# Nanobody substitutions at the surface of a Trifolium F-box protein

The target, an F-box protein from Trifolium: MKMVETHSTNLSWEILILIAHYLDPKTLAIASCVSKSWLHSMSSDLLWKPILTTHFPSLSSLPSNVSYCRLFALGHGAAMRRRQTPSKPTLSLGDLIFAVSITSNRDSKTIGGSSWSVDTLQEDPPGVFRFCVGFDCDSVAVKNEDFEEVVKVTWNVVVKGWRGVFTLMDCVGKMGFVAGGEEWFSQELPAPGCCSKVVASSVVADMRVGMCSCNESDDGGGKVRVGKISVGILNVDDWRYVGIEDGLRYLQHFLLT

The starting binder, a nanobody of 124 residues: QVQLVESGGGLVQPGGSLRLSCAASGFTTRFKFMGWFRQDPGKEREFVAALMRNSGVKAYADSVKGRFTISRDNAKNTLYLQMNNPKPEDTAVYYCARSIRGRNARYAGAYNYWGQGTQVTVSS

The site lies mostly on target strands, which carry Trp184, Ser186, Val204, Trp239 and Tyr241, the basic Arg130 and Arg208, and the acidic Glu183 and Asp206. Target loops add Glu148 and the stretch from Val236 to Asp238. The nanobody meets this surface mainly through its three binding loops, CDR1, CDR2 and CDR3.

All structures and effects on binding described here come from computer prediction, with no laboratory measurement behind them. Numbering runs sequentially along each chain and follows no antibody scheme. Each round makes its substitutions in the best nanobody design so far and is compared with it.

## CDR2 and CDR3 along the target's strands

Round 1. Does changing serine 55 to phenylalanine in CDR2 and glycine 102 to serine in CDR3 reduce the binder's predicted hold on the target?

Result: Yes, the predicted hold is greatly reduced, and the variant is dropped. Binder Ser55 originally hydrogen-bonds to the backbone and side chain of target Ser186, while Gly102 only grazes target Trp184. The variant cannot be placed reliably on the target. A bulky ring with no hydroxyl may suit position 55 poorly, but the substitutions are not tested separately.

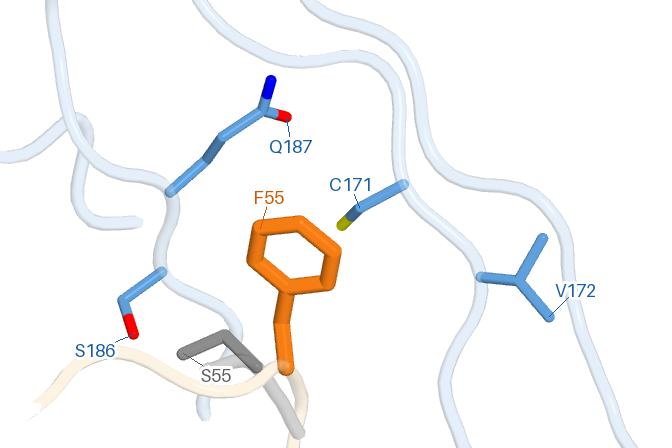
Serine 55 to phenylalanine near target Ser186 and Gln187, with the old side chain gray, the new one orange and target residues blue. In every panel, a dashed line is a polar contact in that particular model; the text counts only contacts that most of the models share.

Round 2. For predicted binding, is changing glycine 56 to isoleucine and alanine 59 to leucine in CDR2, plus glycine 102 to lysine, an improvement or a regression?

Result: A large predicted regression, so none is kept. Beforehand, binder Gly56 has no lasting contact, Ala59 rests against target Val236, and Gly102 brushes target Trp184. Afterwards, no dependable binding position emerges. Each new side chain is larger, so crowding is plausible, though its source is unclear.

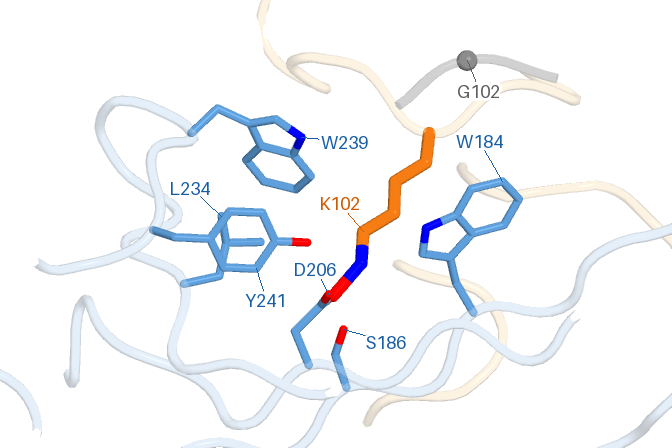
Glycine 102 to lysine, with target Trp184, Asp206, Trp239 and Tyr241.

Round 3. In what direction, if any, do isoleucine 100 to threonine and arginine 103 to aspartate, both in CDR3, move predicted binding?

Result: Upward in the model, and both are carried forward. Binder Arg103 forms a salt bridge with target Glu182, but also lies close to the positive target residues Arg130 and Arg208. Asp103 gives up that bridge and the packing against Arg208, keeping a backbone hydrogen bond to target Trp239. Relief of charge repulsion is a likely explanation. Position 100 makes no consistent contact either way, yet an indirect contribution remains possible.

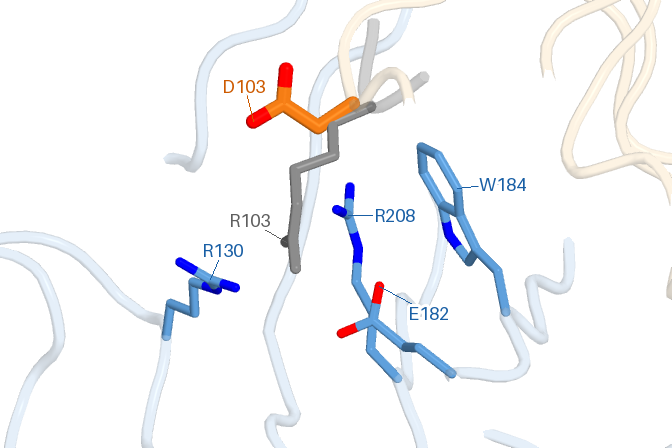
Arginine 103 to aspartate, with target Arg130, Glu182, Trp184 and Arg208.

## The three loops across the site

Round 4. Do lysine 32 to threonine in CDR1, serine 55 to valine, and arginine 106 to tryptophan in CDR3 disrupt the predicted association?

Result: Yes, the modelled association is severely disrupted, and the variant is discarded. Binder Lys32 had paired with target Glu182, despite the like charge of target Arg208 nearby. Ser55 had hydrogen-bonded to target Ser186, and Arg106 to the backbone of target Val236 and Asp237. The variant's placement is too uncertain to show new contacts. Losing several polar interactions at once may be responsible.

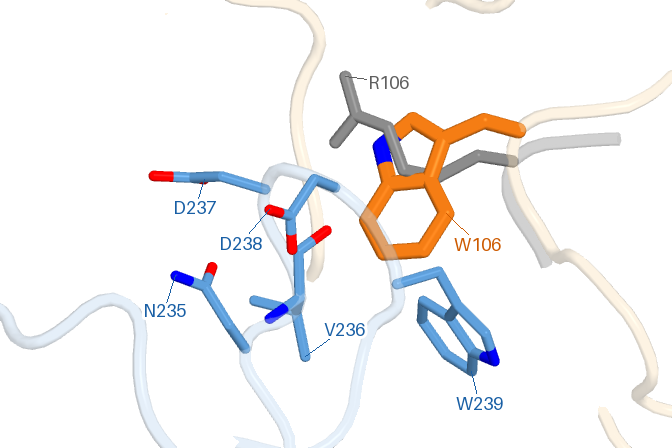
Arginine 106 to tryptophan, laid onto the earlier design's pose beside target residues Asn235 to Trp239.

Round 5. With threonine 29 to arginine and lysine 32 to arginine in CDR1, plus glycine 102 to aspartate, is the variant predicted to be a poorer binder?

Result: No, it is a better binder in the model, and all three are kept. Binder Asp102 forms salt bridges with target Arg130 and Arg208 and packs against Trp184, which glycine scarcely reached. Binder Arg32 trades lysine's bridge to target Glu182 for one to Asp206, hydrogen-bonds to Tyr241 and lies against Trp184, although it comes near the positive Arg130. Position 29 has no stable contact before or after, and binder Arg30 loses target Glu148.

Better charge matching probably helps, though no single substitution can take the credit. The nearby target arginines also suggest why lysine at 102 may have been unfavorable in round 2.

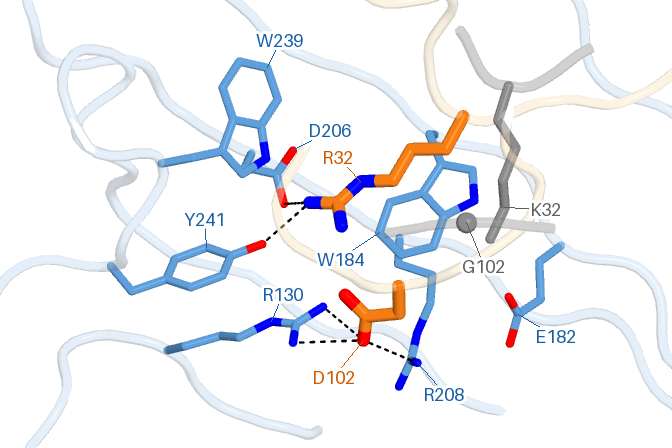
Lysine 32 to arginine and glycine 102 to aspartate, with target Arg130, Trp184, Asp206, Arg208 and Tyr241.

Round 6. Does valine 57 to isoleucine, in CDR2, loosen the predicted hold on the target?

Result: No, the predicted hold becomes firmer, and Ile57 is retained. Valine touches target Ser186, Gln187 and Val204; isoleucine, one carbon larger, also reaches Glu188. Binder Arg30 regains its salt bridge to target Glu148, while binder Asn54 and Ser55 each give up some hydrogen bonding. Fuller packing against the strands seems to outweigh those losses.

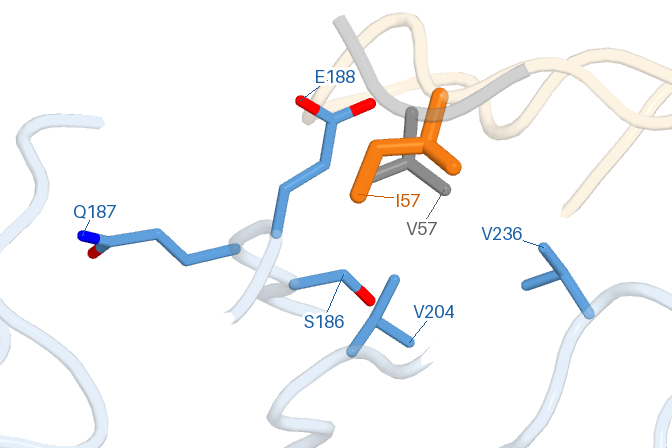
Valine 57 to isoleucine, with target Ser186, Gln187, Glu188 and Val204.

Round 7. Is the variant with arginine 32 to lysine and isoleucine 57 to valine a predicted improvement or regression over the best design so far?

Result: A steep regression in predicted binding, so Arg32 and Ile57 stay. Binder Lys32 still touches target Trp184 but loses the links to Asp206 and Tyr241, and Val57 falls short of target Glu188. Positive charge alone appears insufficient at 32, where arginine's broad guanidinium group can reach several partners. Both reversions may contribute.

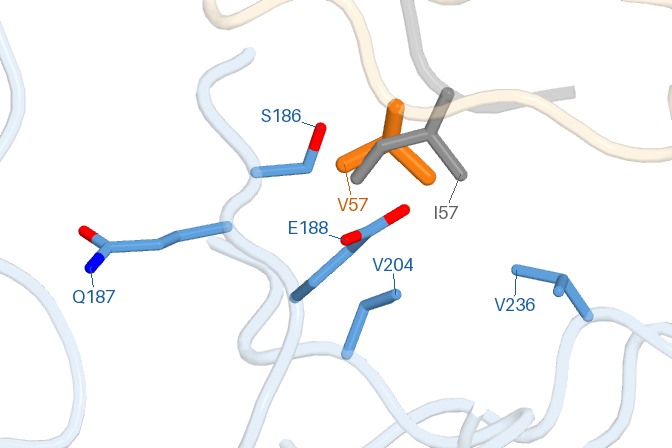
Isoleucine 57 to valine, with target Ser186, Gln187, Glu188 and Val204.

## CDR3 around target Trp239

Round 8. Which way, if at all, does asparagine 104 to threonine move predicted binding?

Result: Sharply downward in the model, and Asn104 stays. The asparagine hydrogen-bonds to the backbone of target Asp238 and Trp239, whereas threonine keeps only the packing against Trp239. Binder Asp102 and Asp103 also lose contacts. The shorter, branched side chain probably cannot reproduce the geometry of the amide.

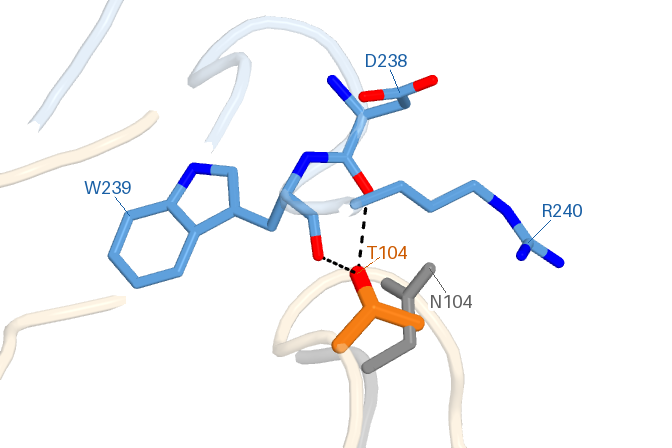
Asparagine 104 to threonine, with target Asp238, Trp239 and Arg240.

Round 9. Does asparagine 104 to tryptophan disrupt the modelled association?

Result: Yes, the predicted association is badly disrupted, and the substitution is rejected. Binder Trp104 packs against target Asp238 and Trp239 and keeps the hydrogen bond to the Asp238 backbone. However, the bond to the Trp239 backbone goes, and binder Asp102 slips off target Trp184, both as with threonine. Extra surface apparently cannot replace asparagine's precise fit.

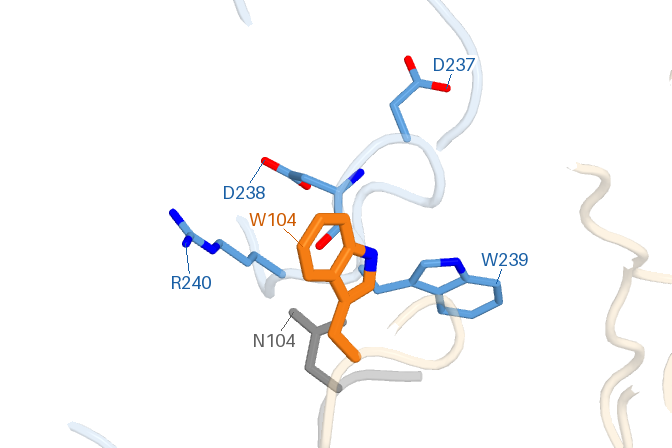
Asparagine 104 to tryptophan, with target residues Asp237 to Arg240.

Round 10. Does aspartate 103 to isoleucine give a poorer predicted binder than the best design so far?

Result: Yes, a much poorer one in the model, so Asp103 remains. Both residues make the same backbone hydrogen bond to target Trp239, so direct contacts do not explain the drop. Elsewhere, binder Arg32 loses its hydrogen bond to target Tyr241, and Asn104 its bond to Trp239. Aspartate may support the loop's shape or complement the nearby positive charge.

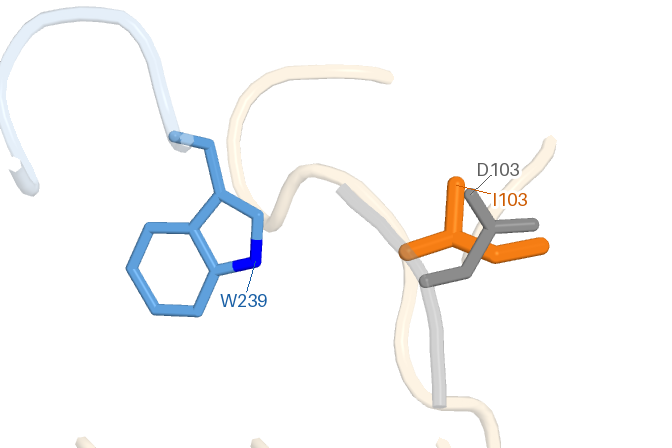
Aspartate 103 to isoleucine, beside target Trp239.

Round 11. Do arginine 53 to alanine in CDR2, with arginine 106 to glutamate and asparagine 112 to aspartate in CDR3, weaken the predicted hold?

Result: Yes, the modelled hold is far weaker, and none is adopted. Binder Ala53 loses arginine's salt bridge to target Glu183. Binder Glu106 touches only target Trp239, giving up the backbone hydrogen bonds to Val236 and Asp237 and the packing against Asp237 and Asp238. Position 112 makes no regular contact in either form. The lost bridge and a negative charge beside an acidic loop are both plausible causes.

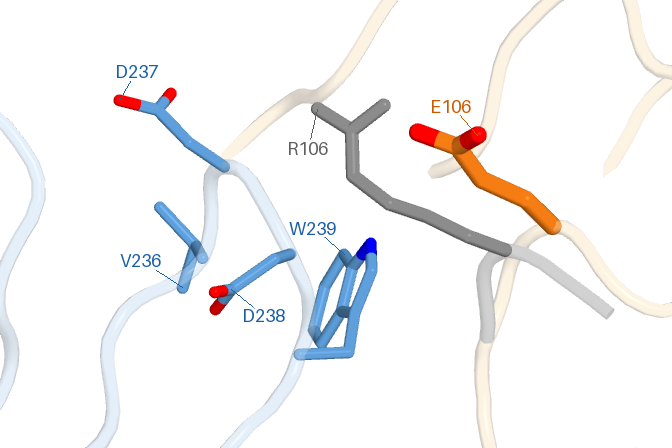
Arginine 106 to glutamate, with target Val236, Asp237, Asp238 and Trp239.

Round 12. In terms of predicted binding, is arginine 106 to glutamine an improvement or a regression?

Result: Neither; it is predicted to perform about on par, and Arg106 is left in place. Glutamine still hydrogen-bonds to the backbone of target Asp237 and touches Asp238, but loses arginine's other contacts, including those with Val236 and Trp239. A neutral hydrogen-bond donor appears sufficient here.

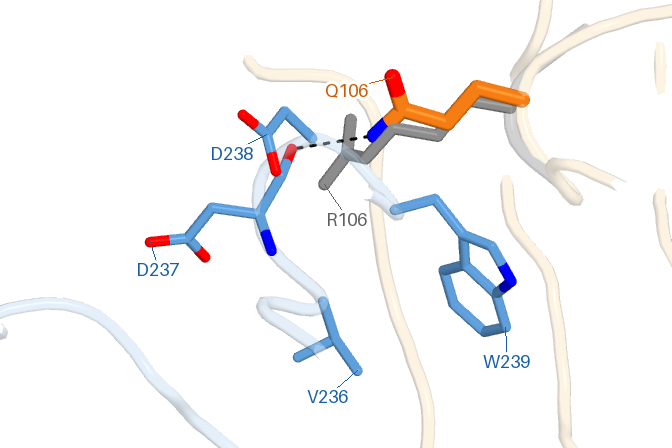
Arginine 106 to glutamine, with target Val236, Asp237, Asp238 and Trp239.

## CDR3 and the strand surface

Round 13. In what direction, if any, do isoleucine 57 to valine, aspartate 102 to proline and alanine 105 to leucine shift predicted binding?

Result: Far downward in the model, so all are set aside. Binder Pro102 loses the salt bridges to target Arg130 and Arg208 and only skims the surface. Val57 again misses target Glu188, while Leu105, in CDR3, touches target Trp239 as alanine does. The missing charge is a reasonable suspect, but proline's rigidity and the other substitutions could also matter.

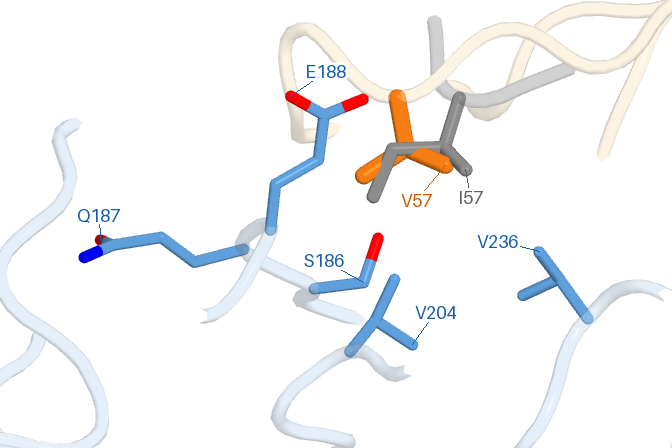
Isoleucine 57 to valine, beside target residues Ser186 to Glu188, Val204 and Val236.

Round 14. Do aspartate 103 to glycine and asparagine 112 to aspartate disrupt the predicted association?

Result: Yes, the computed association is weakened, and neither is kept. Binder Gly103 preserves the backbone hydrogen bond to target Trp239, and position 112 still has no steady partner. Binder Asp102 loses its packing against target Trp184, and Arg29 replaces Arg30 at target Glu148. A more flexible loop or the relocated charge could be responsible; the contacts do not settle it.

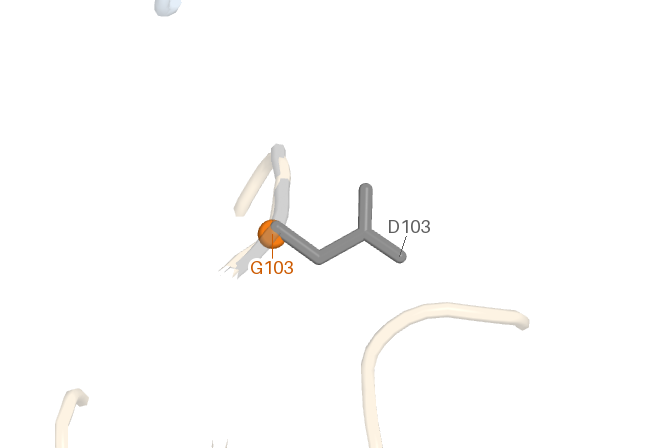
Aspartate 103 to glycine, with no target residue close enough to be drawn.

Round 15. Is the variant with tyrosine 107 to asparagine, in CDR3, expected to be a poorer binder?

Result: No, it is predicted to be roughly equivalent, and Tyr107 stays. The tyrosine only brushes target Arg240, and asparagine makes no lasting contact, so the ring seems to add little.

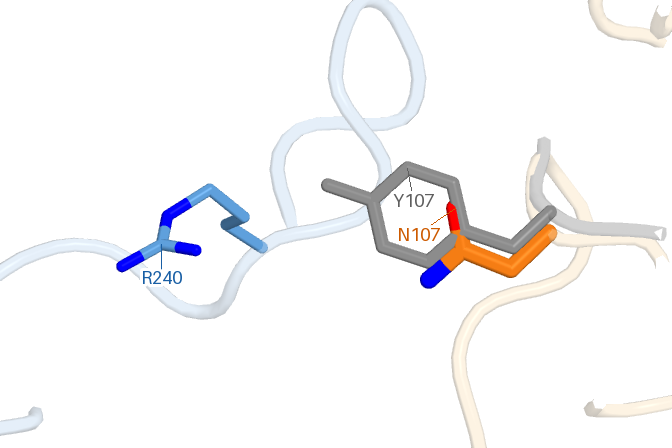
Tyrosine 107 to asparagine, near target Arg240.

## What this target wants from a binder

The best design overall comes from round 6: QVQLVESGGGLVQPGGSLRLSCAASGFTRRFRFMGWFRQDPGKEREFVAALMRNSGIKAYADSVKGRFTISRDNAKNTLYLQMNNPKPEDTAVYYCARSTRDDNARYAGAYNYWGQGTQVTVSS

It differs from the start at Arg29, Arg32, Ile57, Thr100, Asp102 and Asp103. It is predicted to bind far better, and its interface is modelled with confidence.

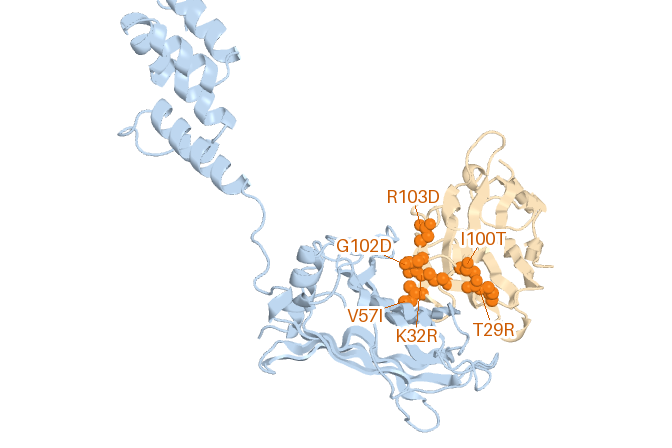
The final complex, with the target pale blue, the binder pale orange and side chains that differ from the start as orange spheres.

The predictions favor charges matched to each patch. Binder Asp102 pairs with target Arg130 and Arg208, and aspartate is also the best residue tried at 103. Binder Arg32 spans target Trp184, Asp206 and Tyr241, while binder Arg30 and Arg53 serve the acidic patch of target Glu148 and Glu183.

They also favor close fit: isoleucine at binder position 57 against the strands, and asparagine at 104 bonding to the backbone of target Asp238 and Trp239. Position 106 accepts a long hydrogen-bond donor, either arginine or glutamine, and 107 tolerates losing its ring.

The clearest substitutions to avoid, in these models, are threonine or tryptophan at 104 and isoleucine at 103. With less certainty, because they come only from combined changes, the predictions also discourage positive charge at 102 or 103, negative charge at 106, and hydrophobic replacements for Ser55.